Substitutions in an antibody Fv against a Cerasicoccus CRM domain-containing protein

Target, a CRM domain-containing protein from Cerasicoccus (possibly one domain of it): MLTSAEKKKLRGMAQRLPNHAHVGKLGLTDSLVAELELMLKRQQLVKVKFIVDRDAMKAVISDIEQRTTCECVGHVGKTAAFYRAKPKTEAEAK

Starting Fv, with heavy (H:) and light (L:) chains each numbered sequentially: VH: QVQLQQSGAELVRPGTSVKVSCKASGYIFTVFSMEWIKQRPGQGLEWIGVIDPDTGETNYNEKFRVKATLTADKSSSTAYMQLSSLTSDDSAVYFCARSLRDYWGQGTLVTVSA VL: DIVMTQAAPSVPVTPGESVSISCRSSKSIYDSFLGNQLFWFLQRPGQSPQVLIYRASERDSGVPDRFSGSGSGTAFTLRISRVEAEDVGVYYCMQTLQLLATFGSGTRLEIK

Predicted structure:
């Protein structure tokens, strides 16, 4: 779990990124989840734009967090940023 | 399978414009942003900019802000880059690439010749 | 802008031997949350670039283990062991810490 201060730092970094992916009428499809997984693996911080109402956006944010094991660091309007920490190696995890 | 098919080579005169296309297939076009990259012989790669194909929103490298115009047509799943006021410095291979540069088009050679 | 520098425009290699390709950034591309935001690409003759290494040291899917990346902050190295003929091409580093991604000028691997 990221602290408030850590999320604020990550939100600031995300301001300089393009929207990497979009969620619209089709919602969070399996193919989109697979692509978000790759983006998070490669870059760890990903920006997503939502073309849905605010209640639907909150539901999709939670769904992304669960299905890709990441954390939303915040959103501005209909744009949210997601962070996934580098997994520990097996040696580091012992 | 994701494919980005670019339009063919262009031989054009200085001072004119050219429009390069990039047709996407194998994924939902509006879900991922499209980036454009310039490659000049012996000079490596330069990022031109990115377009959100759903909304048309763009972000440009300031070097290319006046030179390049990015557009997208959702109905044909095609992104476009127009280069204006062509000079010999614009002679290059231009690539489209899906966000995070995981899939690239085959490149379009633009040759600007007097 | 973060300037990426590959000092060697080409490196010759004998098949079966090892080679290293260097890349430096004008400022640190390390972040405590994101790590080193550096990619290595290979562009084989007549092809578009393909990802080899992400986050400085992680091999992309399907990339042989004879490719390895190392370095941190401002200095990075791609090492290719047991070089094969198919490794011929131009290797680019790229930073992705900022919206404006920037690339090195490329290093051509040549079989001698």
């Amino acid at each position: 779990m990221l602290t408030s201060a850590e999320k604020k730092k990550l939100r600031g970094m995300a301001q300089r990124l393009p929207n990497h992916a979009h969620v619209g009428k089709l919602g969070l499809t399996d193919s989109l989840v697979a692509e978000l997984e790759l983006m998070l693996k490669r870059q760890q911080l990903v920006k997503v734009k939502f073309i849905v109402d605010r209640d639907a956006m909150k539901a999709v944010i939670s769904d992304i967090e669960q299905r890709t094991t990441c954390e939303c660091v915040g959103h501005v309007g209909k744009t949210a940023a997601f962070y996934r920490a580098k997994p520990k190696t097996e040696a580091e995890a012992k | 399978q994701v494919q980005l098919q670019q339009s063919g080579a262009e031989l054009v005169r200085p001072g004119t414009s050219v429009k390069v296309s990039c047709k996407a297939s194998g994924y939902i076009f509006t879900v991922f942003s499209m980036e454009w990259i310039k490659q000049r012989p012996g000079q490596g790669l330069e990022w031109i900019g990115v377009i959100d194909p759903d909304t048309g929103e763009t972000n440009y490298n300031e070097k290319f802000r006046v030179k390049a115009t990015l557009t997208a047509d959702k109905s044909s799943s095609t992104a476009y880059m127009q280069l204006s006021s062509l000079t010999s410095d614009d002679s290059a291979v231009y690539f489209c690439a899906r966000s995070l540069r995981d899939y690239w088009g085959q490149g379009t050679l633009v040759t600007v010749s007097a | 802008d973060i300037v990426m520098t590959q000092a060697a425009p080409s490196v010759p290699v004998t098949p079966g031997e090892s080679v290293s390709i260097s890349c430096r950034s004008s400022k640190s591309i390390y972040d405590s949350f994101l790590g080193n935001q550096l990619f290595w690409f290979l562009q084989r003759p007549g092809q578009s670039p393909q990802v080899l290494i992400y986050r400085a040291s992680e091999r992309d899917s399907g990339v042989p283990d004879r490719f390895s990346g190392s370095g941190s902050g401002t200095a990075f190295t791609l090492r290719i062991s047991r070089v094969e003929a198919e490794d011929v091409g131009v290797y680019y580093c790229m930073q992705t810490l900022q919206l404006l991604a920037t690339f090195g000028s490329g290093t051509r691997l040549e079989i001698k």

All structures and effects on binding described here were computed, and none was measured.

1. H:Thr55→Asn, in CDR-H2, was predicted to leave binding about the same. The threonine only grazed Lys49 on a target strand, and the asparagine did likewise. One small polar side chain had replaced another at the rim of the interface, where there was probably little to gain or lose. The starting design remained the current lead.

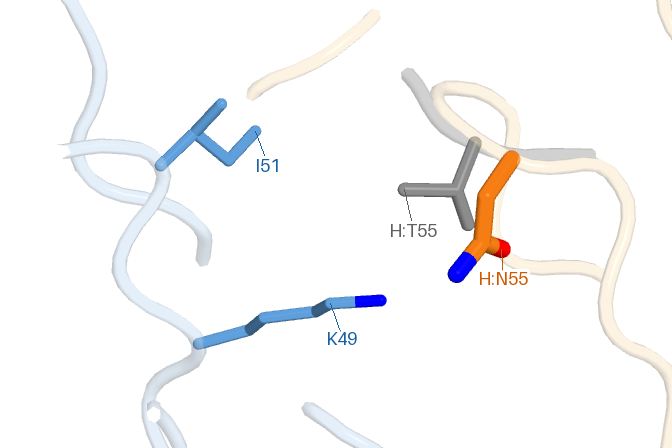
H:Thr55→Asn near target Lys49 and Ile51, with the old side chain in gray, the new one in orange and target residues in blue. These views use one predicted model apiece and draw its polar contacts as dashes; some don't hold up in repeat predictions, and the text doesn't count them.

2. The CDR-L1 mutant L:Leu34→Ser was expected to be a much weaker binder. The leucine had packed against target Met13, Gln44, Leu45 and Tyr83, a largely nonpolar patch where a helix meets the strands. With serine, the complex could not be modelled reliably. A short, polar side chain presumably left this greasy surface uncovered, and the leucine was kept.

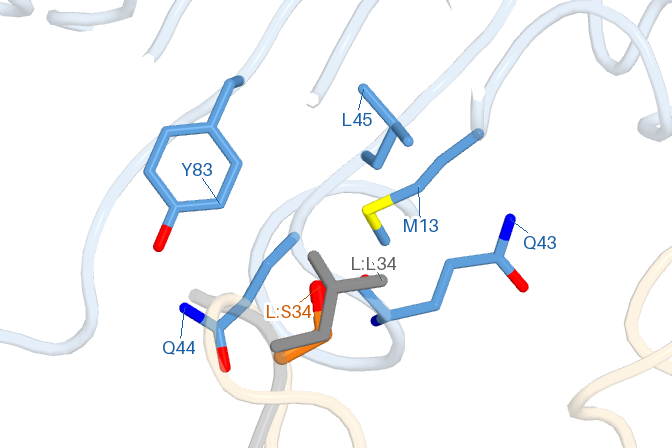
L:Leu34→Ser with target Met13, Gln43, Gln44, Leu45 and Tyr83.

3. L:Phe39→Gln came out behind in the prediction. The phenylalanine had rested against Arg42, near the end of a target helix, whereas the mutant gave no dependable binding arrangement. Aromatic rings pair well with both the aliphatic stem and the charged tip of arginine, and a flexible amide was probably a poor replacement. The current lead was unchanged.

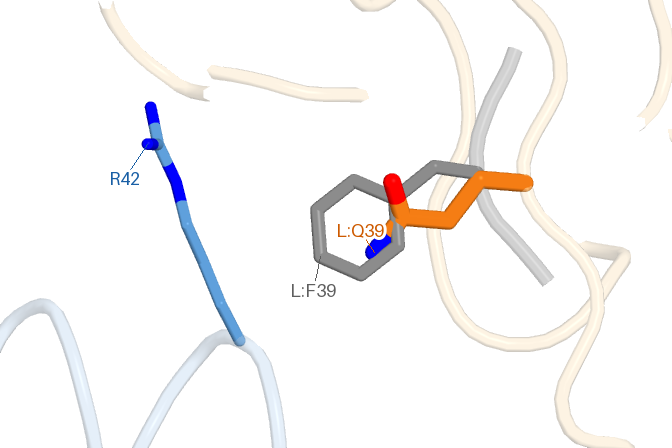
L:Phe39→Gln beside target Arg42.

4. The framework substitution L:Tyr54→Pro was predicted to weaken binding and was not retained. The tyrosine had lain against target Lys41 and Arg42, offering a broad face to two long basic side chains. The mutant's position on the target was uncertain. Proline removes that face and also constrains the backbone, so either effect could have contributed.

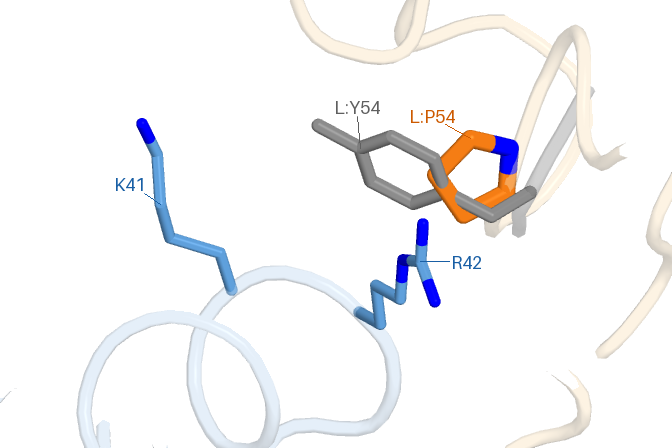
L:Tyr54→Pro with target Lys41 and Arg42.

5. At the same position, L:Tyr54→Ser was predicted to bind far worse than the current lead, again without a trustworthy model of the complex. Serine keeps a hydroxyl but is too short to cover target Lys41 and Arg42 as tyrosine did. Taken together, the two mutants suggested that the aromatic ring mattered, though the contacts did not explain why serine fared worse than proline. Tyrosine stayed.

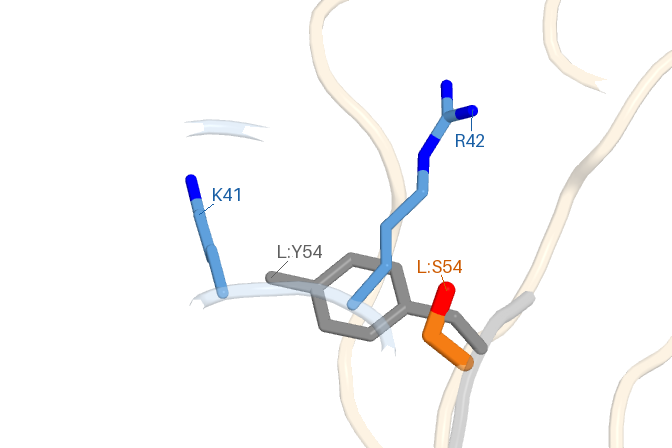
L:Tyr54→Ser with target Lys41 and Arg42.

6. H:Asn59→Glu, in CDR-H2, made no appreciable difference to predicted binding. Neither side chain held a consistent contact with the target. The added negative charge found no partner and apparently cost nothing, and the substitution was not carried forward.

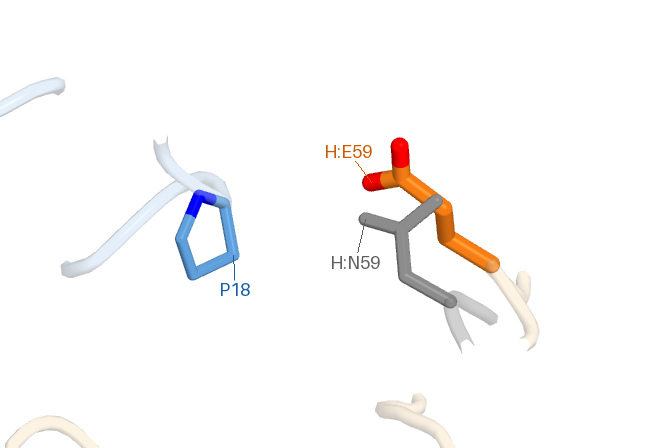
H:Asn59→Glu with target Pro18.

7. With L:Arg55→Tyr in CDR-L2, the Fv was expected to be a far weaker binder. The arginine had hydrogen-bonded to the backbone of target Lys41 and to Gln44, against which it also packed. No reliable complex emerged with tyrosine. Arginine has a long reach and several hydrogen-bond donors, well suited to the exposed carbonyls at a helix end, and a rigid ring with one hydroxyl probably could not reproduce that network. The arginine was retained.

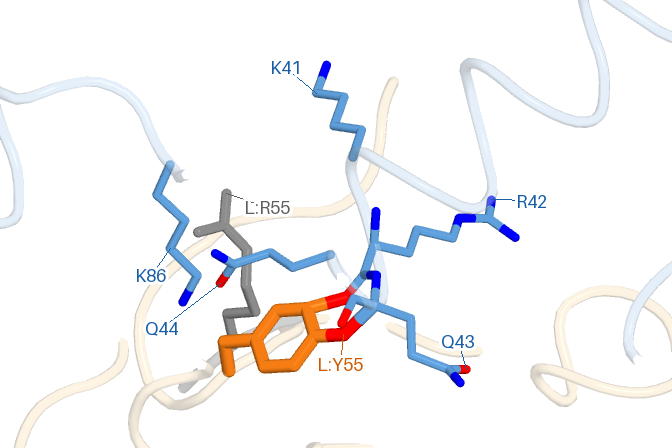
L:Arg55→Tyr with target Lys41, Arg42, Gln43, Gln44 and Lys86.

8. H:Phe32→Met, in CDR-H1, was predicted to strengthen binding. The phenylalanine had packed on target Ala21, Glu35 and Met39, and methionine kept the latter two contacts. Next door, H:Ser33 gained a backbone-to-backbone hydrogen bond with target His20. The slimmer, more flexible side chain may have let the two main chains settle together while still providing nonpolar contact. This mutant became the current lead.

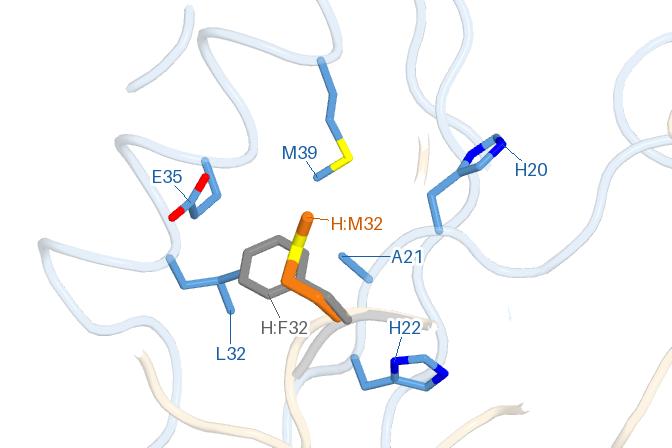
H:Phe32→Met with target His20, Ala21, His22, Leu32, Glu35 and Met39.

9. The neighboring substitution H:Val31→Ala came out ahead of the current lead in the prediction. Alanine gave up valine's packing on target Leu32 but preserved the backbone-to-backbone hydrogen bond with target His22. No new contact accounted for the gain. Possibly the position served mainly through its backbone, and a branched side chain crowded it. Alanine was carried forward together with H:Met32.

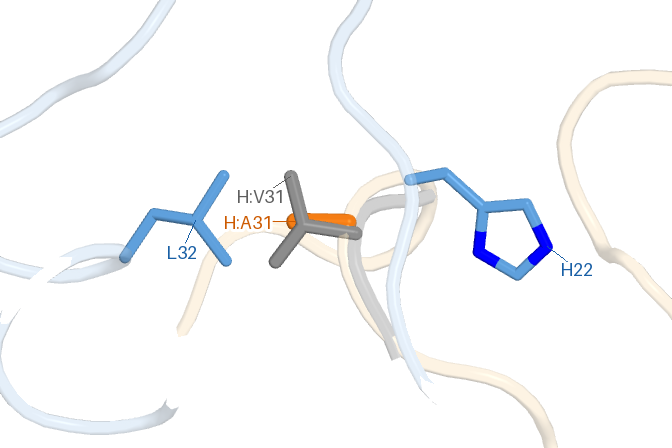
H:Val31→Ala with target His22 and Leu32.

10. H:Ser33→Ala was predicted to weaken binding sharply. The serine had made a side-chain hydrogen bond to the backbone of target Asn19 and a main-chain one with His20, whereas alanine merely brushed both residues. Removing the hydroxyl thus cost the main-chain bond too, which suggested that it helped hold CDR-H1 against this target loop. The current lead kept its serine.

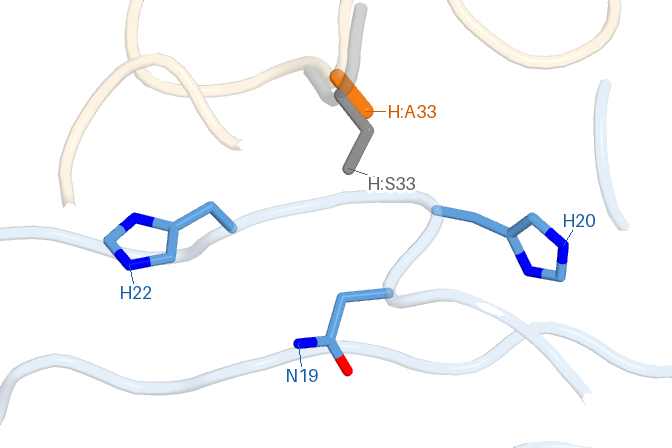
H:Ser33→Ala with target Asn19, His20 and His22.

11. The CDR-H3 mutant H:Ser99→Tyr was expected to be a stronger binder. The serine had packed on target His20 and hydrogen-bonded to its backbone. Tyrosine packed on Pro18 instead, and the Fv shifted on the target. H:Ala31 switched its backbone partner from His22 to His20, and H:Ser33 now packed on Pro18 and bonded to its backbone. The contacts of H:Ile28 with target Leu26 and of H:Met32 with target Glu35 were lost. Aromatic rings sit well against proline, but the gain may have belonged to the whole rearrangement. The tyrosine joined H:Ala31 and H:Met32 in the current lead.

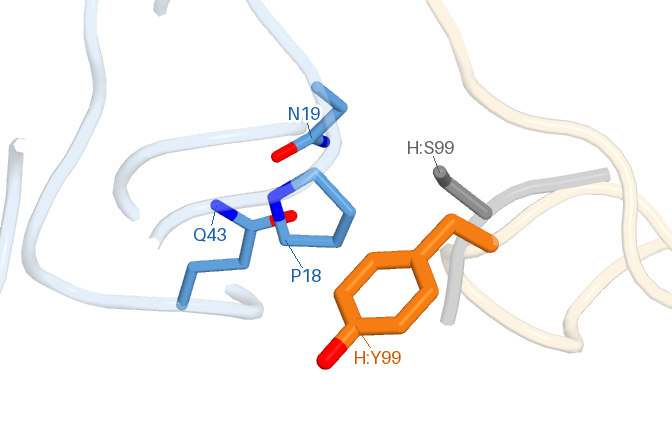
H:Ser99→Tyr with target Pro18, Asn19 and Gln43, the old binder laid onto the new pose.

12. H:Leu100→Ser, also in CDR-H3, fell far behind in the prediction and was dropped. Serine preserved the backbone hydrogen bond to target Arg42 but lost leucine's packing on Leu38 and Gln43. The bonds from H:Ala31 to target His20 and from H:Ser33 to target Pro18 also disappeared. New hydrogen bonds to target Asn19 and His22 evidently did not compensate, implying that nonpolar bulk against the helix was the more valuable contribution.

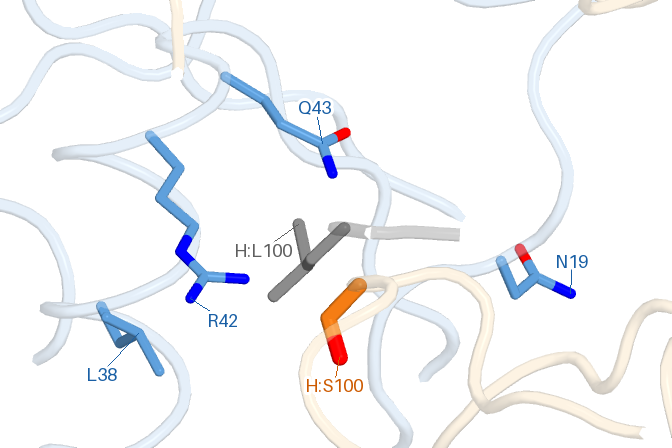
H:Leu100→Ser with target Asn19, Leu38, Arg42 and Gln43.

13. H:Tyr99→Phe was predicted to bind worse than the current lead. Phenylalanine still packed on target Pro18 and also reached His20 and Gln43. However, H:Ala31 traded its backbone bond with His20 for one with Ala21, H:Ser33 lost its bond to Pro18, and H:Asp54 lost a salt bridge with target Lys49. The tyrosine hydroxyl had shown no hydrogen bond to the target, so its advantage may have been indirect, in positioning the ring. Tyrosine was kept.

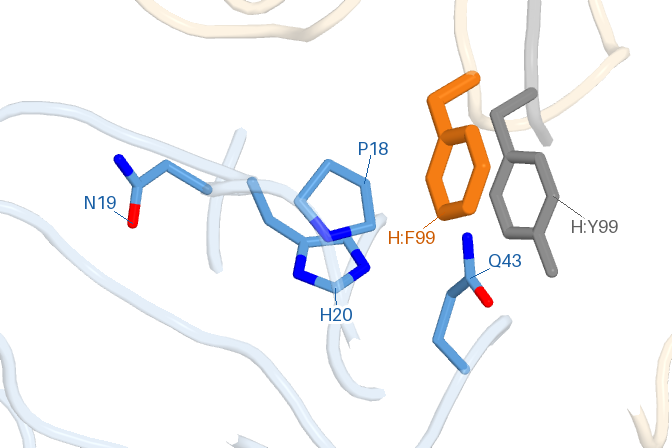
H:Tyr99→Phe with target Pro18, Asn19, His20 and Gln43.

14. Predicted binding was essentially unchanged by L:Asp60→Glu in CDR-L2. Both acids formed a salt bridge with target Arg42, whose flexible side chain could presumably accommodate the extra methylene group. The current lead retained aspartate.

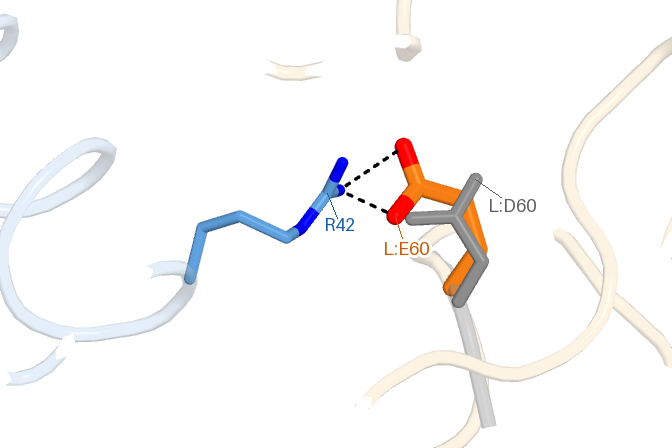
L:Asp60→Glu beside target Arg42.

15. H:Asp102→Asn, in CDR-H3, was predicted to weaken binding greatly. The aspartate only skimmed target Leu38 and Arg42, and asparagine skimmed these and Glu35, so direct contacts explained little. The Fv moved, however, regaining contacts of the starting design with target Leu26, His22 and Glu35 while losing the hold of H:Ala31 and H:Ser33 on His20 and Pro18. The charge may have supported the shape of CDR-H3 or its placement near target Arg42. Aspartate stayed.

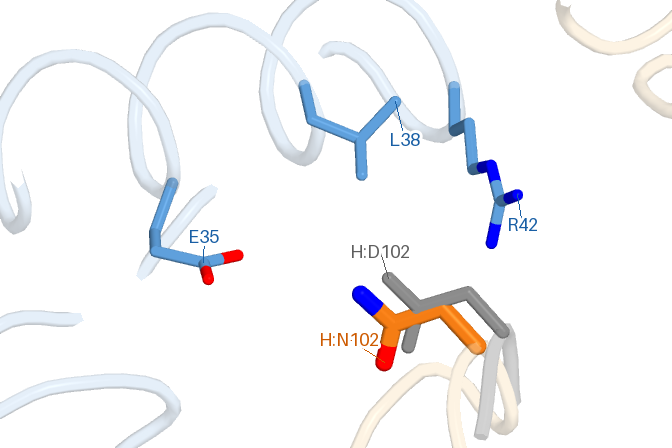
H:Asp102→Asn with target Glu35, Leu38 and Arg42, the old binder laid onto the new pose.

16. The mutant H:Tyr99→His was expected to be a much weaker binder and was set aside. Histidine hydrogen-bonded to target His20 and Gln43 and packed on His20, but it left Pro18. H:Ser33 lost its contacts with Pro18 as well, and H:Ala31 its backbone bond with His20. Serine, phenylalanine and histidine at position 99 had all engaged His20 directly, and all trailed tyrosine. One reading was that tyrosine alone favored the arrangement in which CDR-H1 gripped both Pro18 and His20.

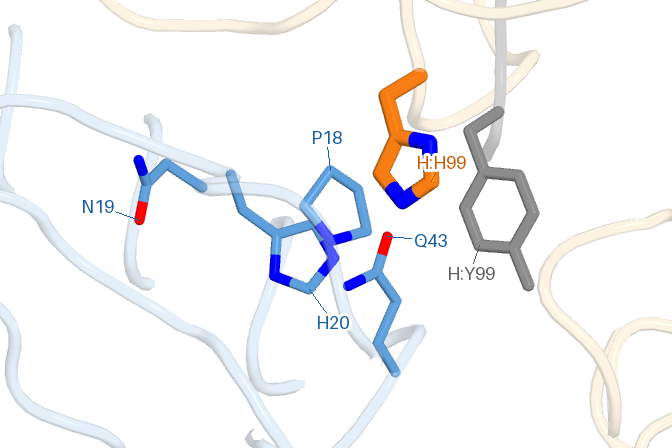
H:Tyr99→His with target Pro18, Asn19, His20 and Gln43.

17. H:Arg98→Val, at the base of CDR-H3, came out far behind in the prediction. The arginine only just reached target Leu38, and valine made no persistent contact. Yet the Fv shifted, with H:Ala31 returning to target His22 and H:Ser33 to Asn19 at the expense of their bonds to His20 and Pro18. An arginine here often braces CDR-H3 by pairing with an aspartate such as H:Asp102, which would fit the similar outcomes at both positions, although this remained an inference. The arginine was kept.

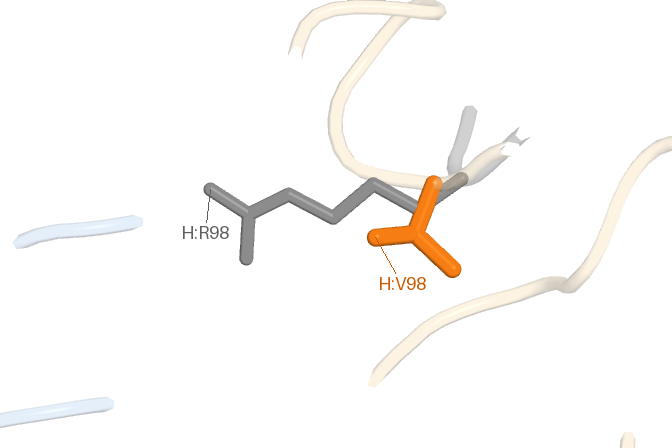
H:Arg98→Val, with the old binder laid onto the new pose and no target residue close enough to be drawn.

The best design overall carried H:Val31→Ala/H:Phe32→Met/H:Ser99→Tyr. It was predicted to bind far better than the starting Fv, with moderate confidence in the modelled interface.

Final sequence: VH: QVQLQQSGAELVRPGTSVKVSCKASGYIFTAMSMEWIKQRPGQGLEWIGVIDPDTGETNYNEKFRVKATLTADKSSSTAYMQLSSLTSDDSAVYFCARYLRDYWGQGTLVTVSA VL: DIVMTQAAPSVPVTPGESVSISCRSSKSIYDSFLGNQLFWFLQRPGQSPQVLIYRASERDSGVPDRFSGSGSGTAFTLRISRVEAEDVGVYYCMQTLQLLATFGSGTRLEIK

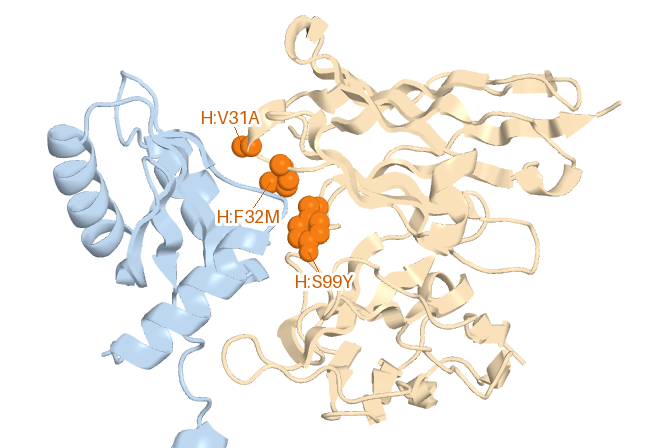
The final complex, with the target in pale blue, the binder in pale orange and side chains that differ from the start as orange spheres.

The predictions favored a binder that held the target loop from Pro18 to His20 with a closely fitted CDR-H1: a small residue at H:31, methionine over phenylalanine at H:32, and a serine hydroxyl at H:33. Tyrosine at H:99 covered Pro18 alongside L:Leu99. On the target helix from Leu38 to Gln43, they favored leucine at H:100, aromatic rings at L:39 and L:54, and either acid at L:60 opposite Arg42, with L:Arg55 bonding to the backbone and to Gln44. The target's Met13 patch called for a nonpolar side chain at L:34. Beside it, L:Phe33 packed on target Glu6, Lys9, Leu10 and Tyr83, but it was never varied, nor were the salt bridges from H:Asp54 to target Lys49 and from L:Glu58 to target Lys86.

The predictions disfavored small polar replacements for the packing residues and removal of the hydroxyl at H:33 or H:99. They also disfavored losing H:Arg98 or H:Asp102, even though both made little contact with the target. Polar exchanges at the peripheral positions H:55 and H:59 were tolerated but brought no predicted gain.